The target is an HPt domain-containing protein from Eggerthellales. Its binding site is a mostly helical surface that mixes hydrophobic and charged side chains, and the binder is a nanobody of 118 residues.

Target sequence: MANQVPSEVVETLYQIAGGDYAGVIGRLRTNERIAKFVTMFADDASYATLIDNMAAENWDEAFRAAHTLKGTARDMGFIDLSDRASEVTEALRASDTARAKELLPTVENAYKQVADAIAMFR

Starting nanobody: EVQLVESGGGLVQAGGSLRLSCAASGSTSNPYYRRWYRQAPGKQRELVASILDSGITYYVDSVKGRFTISRDNAENTLYLQMNSLKPEDTAVYYCWDQYDLLGRLSYWGQGTQVTVSS

The two are predicted to dock like this:
């Protein structure tokens, strides 16, 4: 069950996640590749690292994690998650840690939508 | 600590029905993810059905239309209604819960045997 997301469920996964399937299939060409990269995204530690370091008030590590999450989510077509991660990234870049804490629940909400979709099939 | 206990297994003739229950204790919150798995003799444990905290469900093709997963959040209990049972449904059935998005708080039940005779 910690195996790869099946390629035949990829379109349904993107519908549930609210992701940009059209963009991702245009970049990756096949559902097989998308399933491989979605599986890799599910194993990526950036979200966990962001949450842990925000709680520990390790702002430099939280910034790097938010920036990584923004990029990986964008690459996978999880646009809302990328946008929410970008907002935290910019707050931390500006050393506005109170704003970053205020924004963090919006990242969690966007992440949950993606996580729910993956959890159905993995 | 969360503990999951399955019940409702047993011996049934092909075409019959069983209802499995999974009672969860030790938590005051509802899990994000709840699933039924099964493991037939000599085979790997496989997903049967899953349900999100939102109520959205998924079934593997082999049970679709015959099995129904449901949850009672007030009683913190997960169910699997199994209709039109076939001998190939014979397995130990396990419930599984996850209480966090990161998978740091996940729990298995001990399993309940379902045997479907010809």
């Amino acid at each position: 069950m910690a195996n790869q997301v099946p390629s035949e469920v990829v379109e349904t996964l993107y519908q549930i996640a609210g992701g940009d399937y059209a963009g991702v299939i245009g970049r990756l060409r096949t559902n097989e590749r998308i399933a491989k990269f979605v599986t890799m995204f599910a194993d990526d530690a950036s979200y966990a690292t962001l949450i842990d370091n925000m709680a520990a008030e390790n702002w430099d590590e939280a910034f790097r994690a938010a920036h990584t999450l923004k990029g990986t989510a964008r690459d996978m077509g999880f646009i809302d998650l990328s946008d929410r991660a970008s907002e935290v990234t910019e707050a931390l870049r500006a050393s506005d840690t109170a704003r970053a804490k205020e924004l963090l629940p919006t990242v969690e909400n966007a992440y949950k939508q993606v996580a729910d979709a993956i959890a159905m099939f993995r | 600590e969360v503990q999951l206990v399955e019940s409702g297994g047993g011996l049934v003739q092909a075409g019959g029905s069983l209802r499995l229950s999974c009672a969860a204790s030790g938590s005051t919150s509802n899990p994000y993810y709840r699933r039924w798995y099964r493991q037939a003799p000599g085979k790997q444990r496989e997903l049967v059905a899953s349900i999100l905290d939102s109520g959205i469900t998924y079934y593997v093709d082999s049970v679709k239309g015959r099995f129904t997963i449901s949850r009672d959040n007030a009683e913190n209990t997960l169910y699997l209604q199994m209709n039109s049972l076939k001998p190939e449904d014979t397995a130990v059935y396990y419930c599984w819960d996850q209480y966090d998005l990161l998978g740091r708080l996940s729990y298995w039940g001990q399993g309940t045997q379902v045997t479907v005779s010809s």

Residues are numbered sequentially along each chain, not by an antibody scheme. All structures and effects on binding described here are computed predictions, not laboratory measurements.

At the start, the nanobody's CDR1 lies against target Lys112, Asp116 and Ala119, and reaches Arg122. CDR2 covers target Met120 and Phe121 and pairs with Lys112. CDR3 meets target Tyr47, Ala48, Asp52, Glu108, Tyr111 and Lys112. Each step mutates the reference, meaning the best design so far, which is initially the starting nanobody.

## Step 1: Positions 32 and 33

With Tyr32 to Pro and Tyr33 to Ile in CDR1, the nanobody likely ranks far below the reference as a binder. In the reference, Tyr32 rests on target Lys112, while Tyr33 hydrogen-bonds to the side chain and backbone of Asp116 and packs against Asp116 and Ala119. The variant has no reliable pose. Both rings are gone, and proline may also distort the loop.

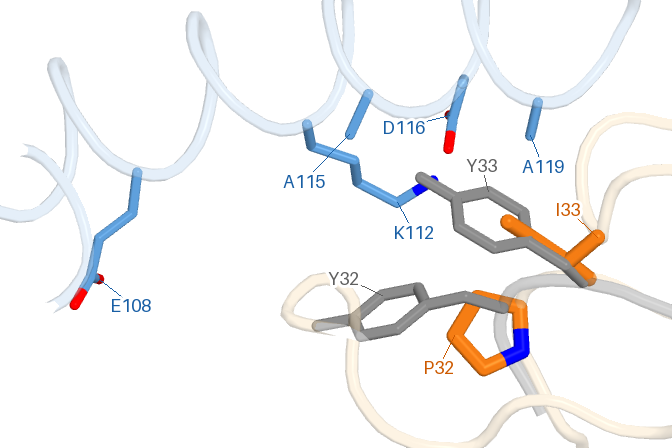
Tyr32 to Pro and Tyr33 to Ile near target Lys112, Asp116 and Ala119, with old side chains gray, new ones orange and target residues blue. In every panel, a dashed line is a polar contact in that particular model; the text follows the consensus of the predictions, so the two can differ.

## Step 2: Positions 33 and 57

The variant carrying Tyr33 to Phe and Thr57 to Ser is predicted to greatly underperform the reference in binding, and cannot be placed with confidence. Phenylalanine lacks the hydroxyl that tyrosine can offer target Asp116, while Thr57 in CDR2 only grazes Met120. Position 33 is the likelier cause, though the pairing cannot prove it.

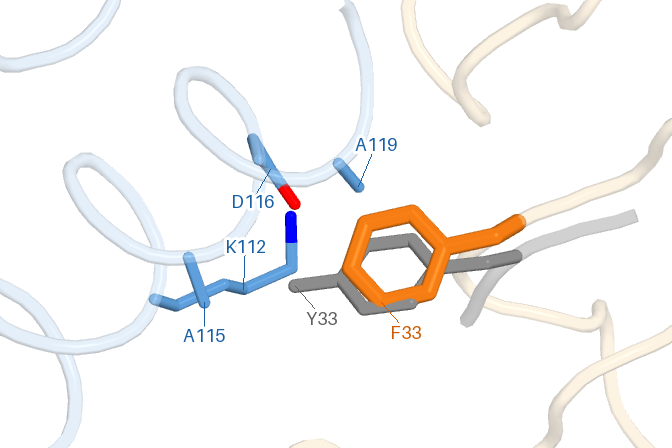
Tyr33 to Phe beside target Asp116 and Ala119.

## Step 3: Positions 33 and 101

If the binder takes on Tyr33 to Trp and Leu101 to Phe, its engagement with the target will likely be severely impaired. Leu101 in CDR3 normally nestles against target Glu108, Tyr111 and Lys112. Both replacements are bulkier, so crowding may explain why no dependable complex emerges.

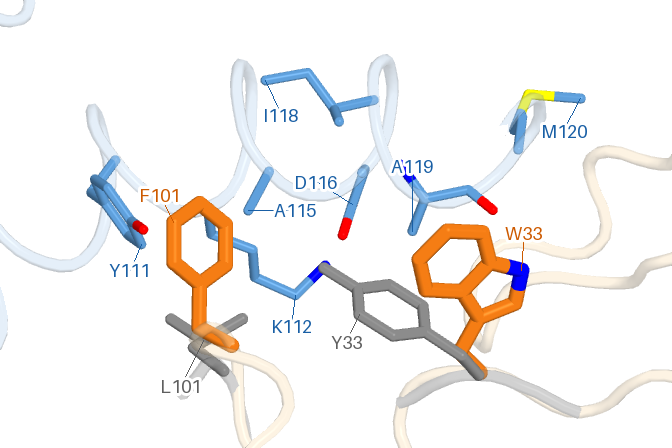
Tyr33 to Trp and Leu101 to Phe, laid onto the reference pose near target Tyr111, Lys112, Asp116 and Ala119.

## Step 4: Positions 52 and 102

With Leu52 to His and Leu102 to Arg, predicted binding falls far below the reference. Leu52 in CDR2 lies against target Asp116 and Met120, and Leu102 in CDR3 against Tyr47 and Ala48. Polar replacements plausibly suit these packing roles poorly, and the pose becomes uncertain.

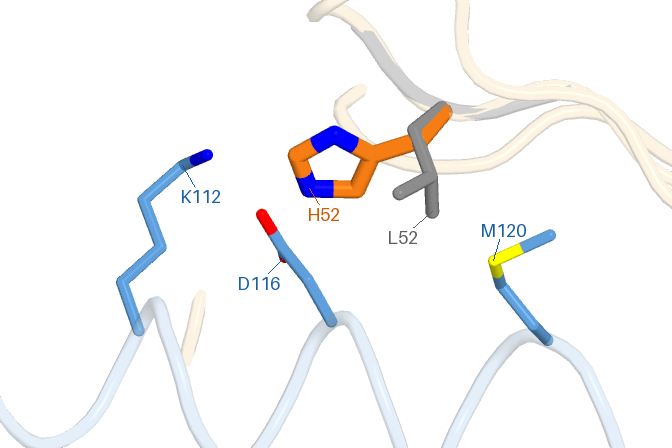
Leu52 to His, laid onto the reference pose beside target Asp116 and Met120.

## Step 5: Positions 33 and 35

The Tyr33 to Gln, Arg35 to Tyr variant is expected to bind far worse than the reference. Arg35 in CDR1 hydrogen-bonds to the backbone of target Ala119 and Arg122, which a rigid tyrosine may be unable to reproduce. Glutamine also gives up the ring at 33, and no credible pose remains.

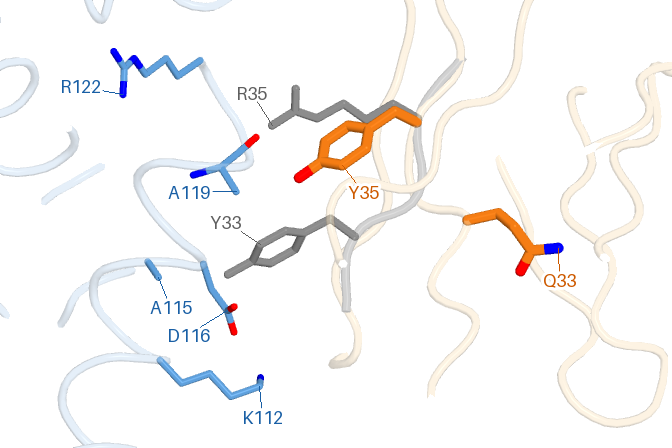
Tyr33 to Gln and Arg35 to Tyr, laid onto the reference pose near target Asp116, Ala119 and Arg122.

## Step 6: Positions 50 and 52

If CDR2 takes on Ser50 to Trp and Leu52 to Arg, engagement will likely be much weaker. The small Ser50 hydrogen-bonds to the backbone of target Met120, and Leu52 packs on that residue. The variant finds no convincing placement, perhaps because two large side chains crowd this patch.

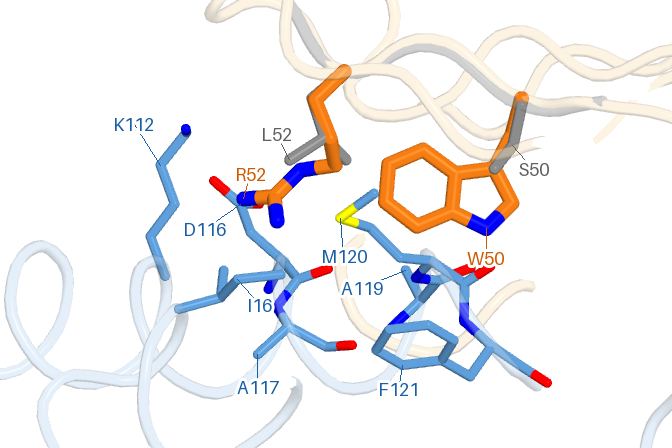
Ser50 to Trp and Leu52 to Arg, laid onto the reference pose near target Asp116, Met120 and Phe121.

## Step 7: Positions 58 and 104

With Tyr58 to Phe in CDR2 and Arg104 to Pro in CDR3, the nanobody likely ranks below the reference as a binder. Phe58 keeps contact with target Met120 but loses Phe121, and proline gives up Arg104's salt bridge to Asp52.

The pose shifts. Binder Leu101 and Leu102 gain target Ala115, and Leu102 reaches Ala42 but leaves Tyr47. The hydrogen bonds from Arg35 to target Arg122 and from Ser50 to target Met120 disappear. The new packing apparently does not repay these losses.

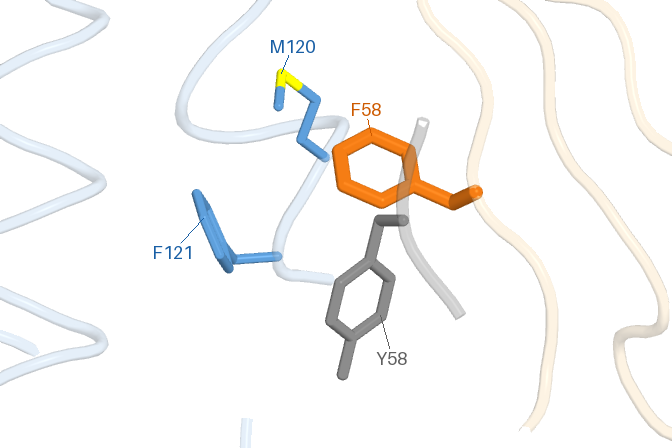
Tyr58 to Phe beside target Met120 and Phe121.

## Step 8: Positions 33 and 53

The variant with Tyr33 to Trp and Asp53 to Trp falls far short of the reference in predicted binding, with no trustworthy pose. Asp53 in CDR2 forms a salt bridge with target Lys112, although it also sits near the like-charged Asp116. Tryptophan removes that bridge, and the added bulk at both positions may compound the loss.

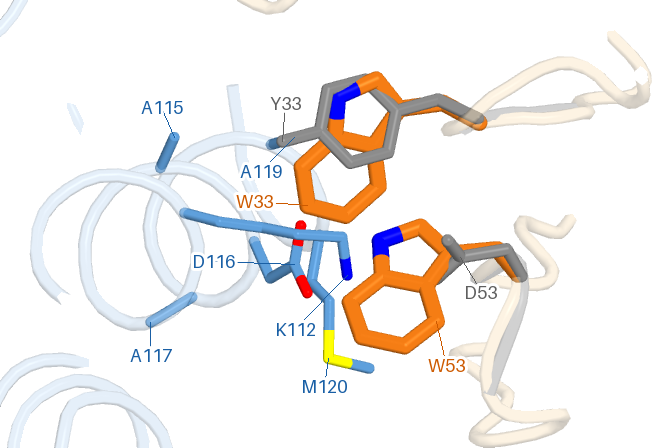
Tyr33 to Trp and Asp53 to Trp, laid onto the reference pose near target Lys112, Asp116 and Ala119.

## Step 9: Positions 52 and 53

If the binder takes on Leu52 to Val and Asp53 to Ile, its engagement will likely drop sharply. Valine may be too short to reach target Met120 as leucine does, and isoleucine offers Lys112 no charge. The binder's position is left unresolved.

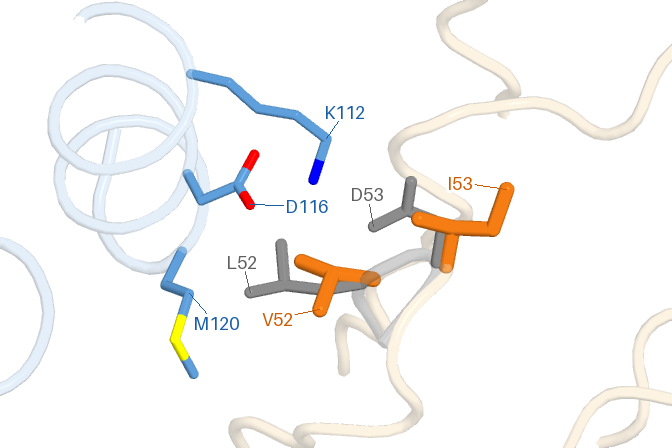
Leu52 to Val and Asp53 to Ile, laid onto the reference pose near target Lys112, Asp116 and Met120.

## Step 10: Positions 50 and 101

With Ser50 to Gln and Leu101 to Ile, the nanobody likely ranks alongside the reference as a binder. Gln50 hydrogen-bonds to the backbone of target Ala119 instead of Met120, and packs against Ala119. Ile101 keeps target Tyr111 and Lys112 while trading Glu108 for Ala115. Meanwhile, binder Arg35 loses its backbone hydrogen bonds and Tyr58 leaves target Met120. Gains and losses seem to cancel, and the starting design remains the reference.

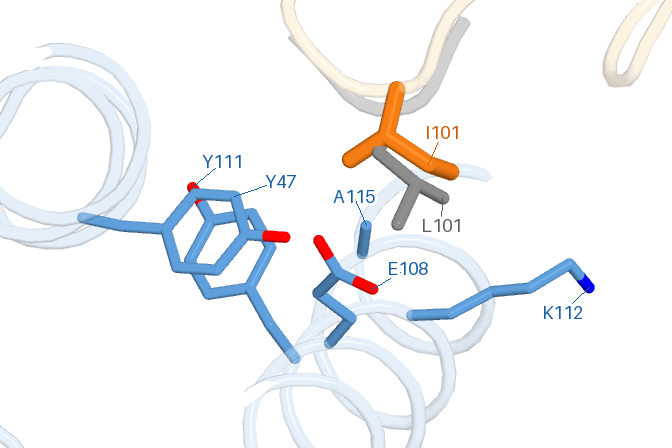
Leu101 to Ile among target Glu108, Tyr111, Lys112 and Ala115.

## Step 11: Positions 50 and 53

The Ser50 to Trp, Asp53 to Lys variant is modelled to bind far more poorly than the reference, without a settled pose. Lysine could complement target Asp116, but it confronts Lys112 with a like charge. Tryptophan may again be too large beside Met120.

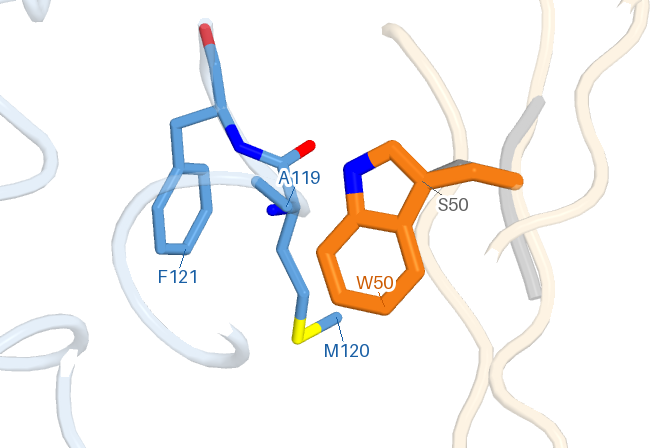
Ser50 to Trp, laid onto the reference pose near target Ala119, Met120 and Phe121.

## Step 12: Positions 33 and 102

If the binder takes on Tyr33 to Phe and Leu102 to Ile, engagement will likely be greatly impaired. These look like mild changes to the side chains facing target Asp116 and Tyr47, yet no reliable complex results. Phe33 is shared with step 2, which casts suspicion on it without clearing Ile102.

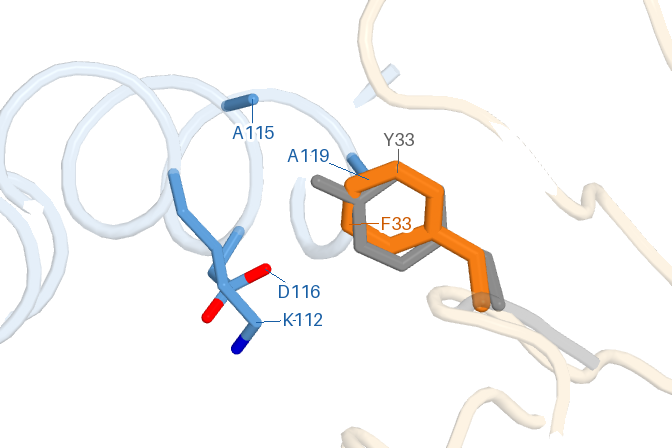
Tyr33 to Phe near target Ala115, Asp116 and Ala119.

## Step 13: Positions 32 and 104

With Tyr32 to Glu and Arg104 to Leu, the nanobody is expected to bind far less well than the reference. Glutamate could pair with target Lys112, but it replaces a packing ring and approaches the acidic Glu108. Leucine cannot keep the salt bridge to target Asp52. Either change could account for the uncertain pose.

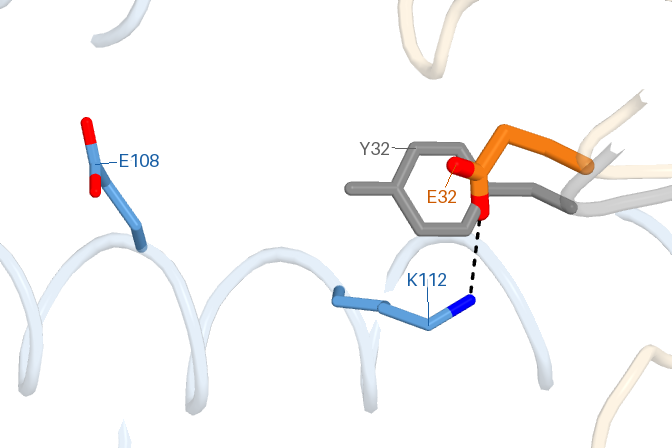
Tyr32 to Glu beside target Glu108 and Lys112.

## Step 14: Positions 33 and 102

The Tyr33 to Leu, Leu102 to Val variant outperforms the reference in predicted binding. Leu33 packs only on target Ala119, while Val102 keeps Tyr47 and Ala48 and adds Tyr111. The pose shifts, and binder Tyr32 now hydrogen-bonds to the side chain of target Asp116 and the backbone of Ala115 and Asp116. Ser50 loses its bond to target Met120, and Tyr58 loses Phe121.

Tyr32 thus inherits the polar role of Tyr33, a handover that may explain the gain. The contacts do not reveal why earlier replacements at 33 fared differently, and neither mutation can take sole credit. Both are carried forward in the new reference.

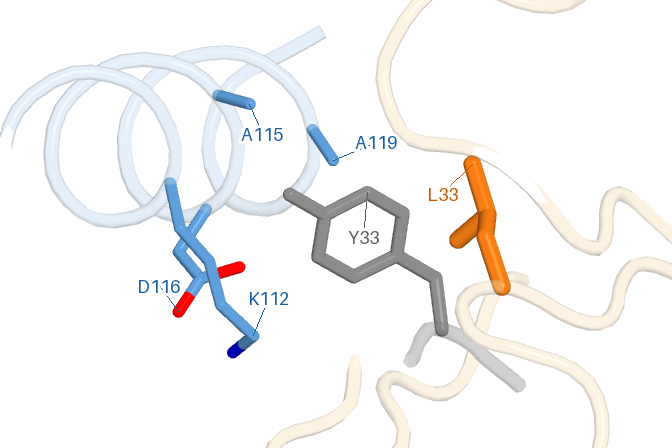
Tyr33 to Leu near target Ala115, Asp116 and Ala119.

## Step 15: Positions 101 and 104

If the binder takes on Leu101 to Val and Arg104 to Phe, its engagement will likely be much poorer. Valine shortens the side chain lying against target Tyr111 and Lys112, and phenylalanine cannot form a salt bridge with Asp52. Weakening both CDR3 contacts may be why no clear pose survives.

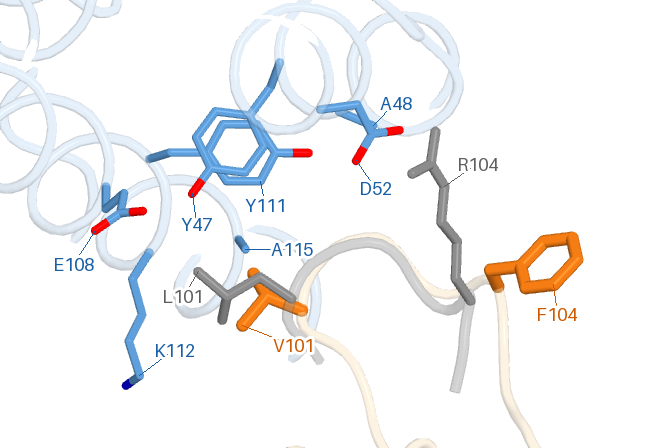
Leu101 to Val and Arg104 to Phe near target Asp52, Tyr111 and Lys112.

## Step 16: Positions 33 and 53

With Leu33 to Phe and Asp53 to Tyr, the nanobody likely ranks far below the reference as a binder, and its placement is unreliable. A ring returns beside target Ala119, where it may no longer fit, and target Lys112 again loses its acidic partner.

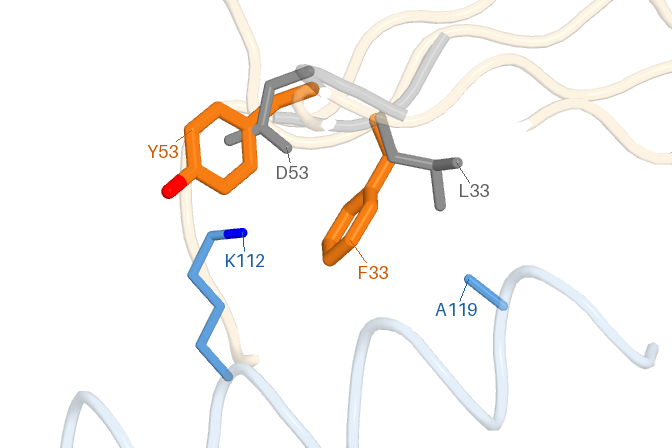
Leu33 to Phe and Asp53 to Tyr, laid onto the reference pose near target Lys112 and Ala119.

## Step 17: Positions 56 and 58

The variant with Ile56 to Leu and Tyr58 to Arg in CDR2 is predicted to bind better than the reference. Both positions still pack on target Met120, and Arg58 adds hydrogen bonds to the backbone of Met120 and Arg122. Arginine's long chain can lie against methionine while its tip donates to backbone oxygens. This plausibly drives the gain, although Leu56 may contribute. Both mutations join the reference.

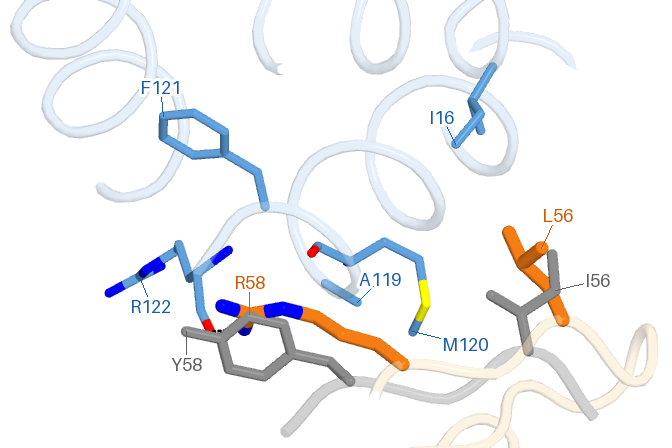
Ile56 to Leu and Tyr58 to Arg around target Met120, Phe121 and Arg122.

## Step 18: Positions 53 and 56

If the binder takes on Asp53 to Ser and Leu56 to Gly, engagement will likely be severely reduced. Serine drops the charge that pairs with target Lys112, and glycine leaves no side chain to cover Met120. No well-defined complex is found, and the reference is unchanged.

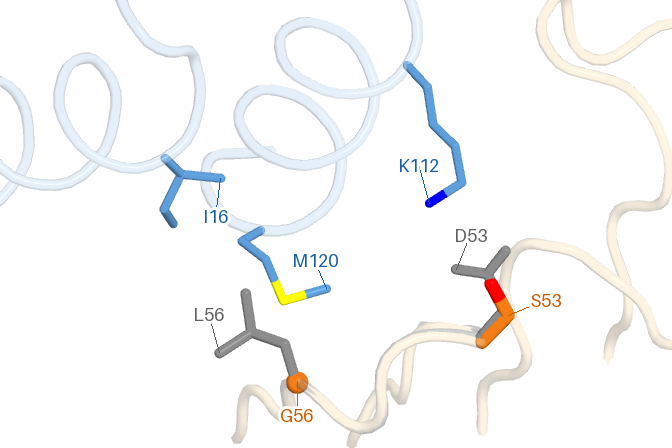
Asp53 to Ser and Leu56 to Gly, laid onto the reference pose near target Lys112 and Met120.

## What the target asks of a binder

The best design comes from step 17 and carries Tyr33 to Leu, Ile56 to Leu, Tyr58 to Arg and Leu102 to Val. Its interface is modelled with confidence, and it is predicted to bind far better than the starting nanobody.

Final nanobody: EVQLVESGGGLVQAGGSLRLSCAASGSTSNPYLRRWYRQAPGKQRELVASILDSGLTRYVDSVKGRFTISRDNAENTLYLQMNSLKPEDTAVYYCWDQYDLVGRLSYWGQGTQVTVSS

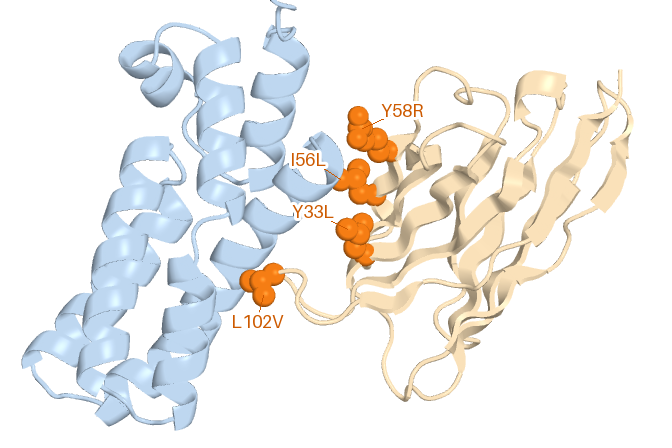
The final complex, with the target pale blue, the binder pale orange and side chains that differ from the start as orange spheres.

The predictions favor aliphatic packing ringed by polar contacts. Binder Leu52 and Leu56 cover target Met120, Leu33 meets Ala119, Leu101 lies against Tyr111 and Lys112, and Val102 touches Tyr47 and Tyr111. Around them, binder Tyr32 hydrogen-bonds to target Ala115 and Asp116, while Arg35 and Arg58 bond to the backbone at Ala119, Met120 and Arg122.

The predictions also favor an acid at binder position 53 for target Lys112 and a base at 104 for target Asp52, since every variant lacking either fares worse. They disfavor phenylalanine or tryptophan at 33, tryptophan at 50, polar residues at 52, and loss of the tyrosine at 32 or the side chain at 56. Because the mutations all come in pairs, these preferences are inferences about each position, and a residue's value may depend on its partner and the pose they produce.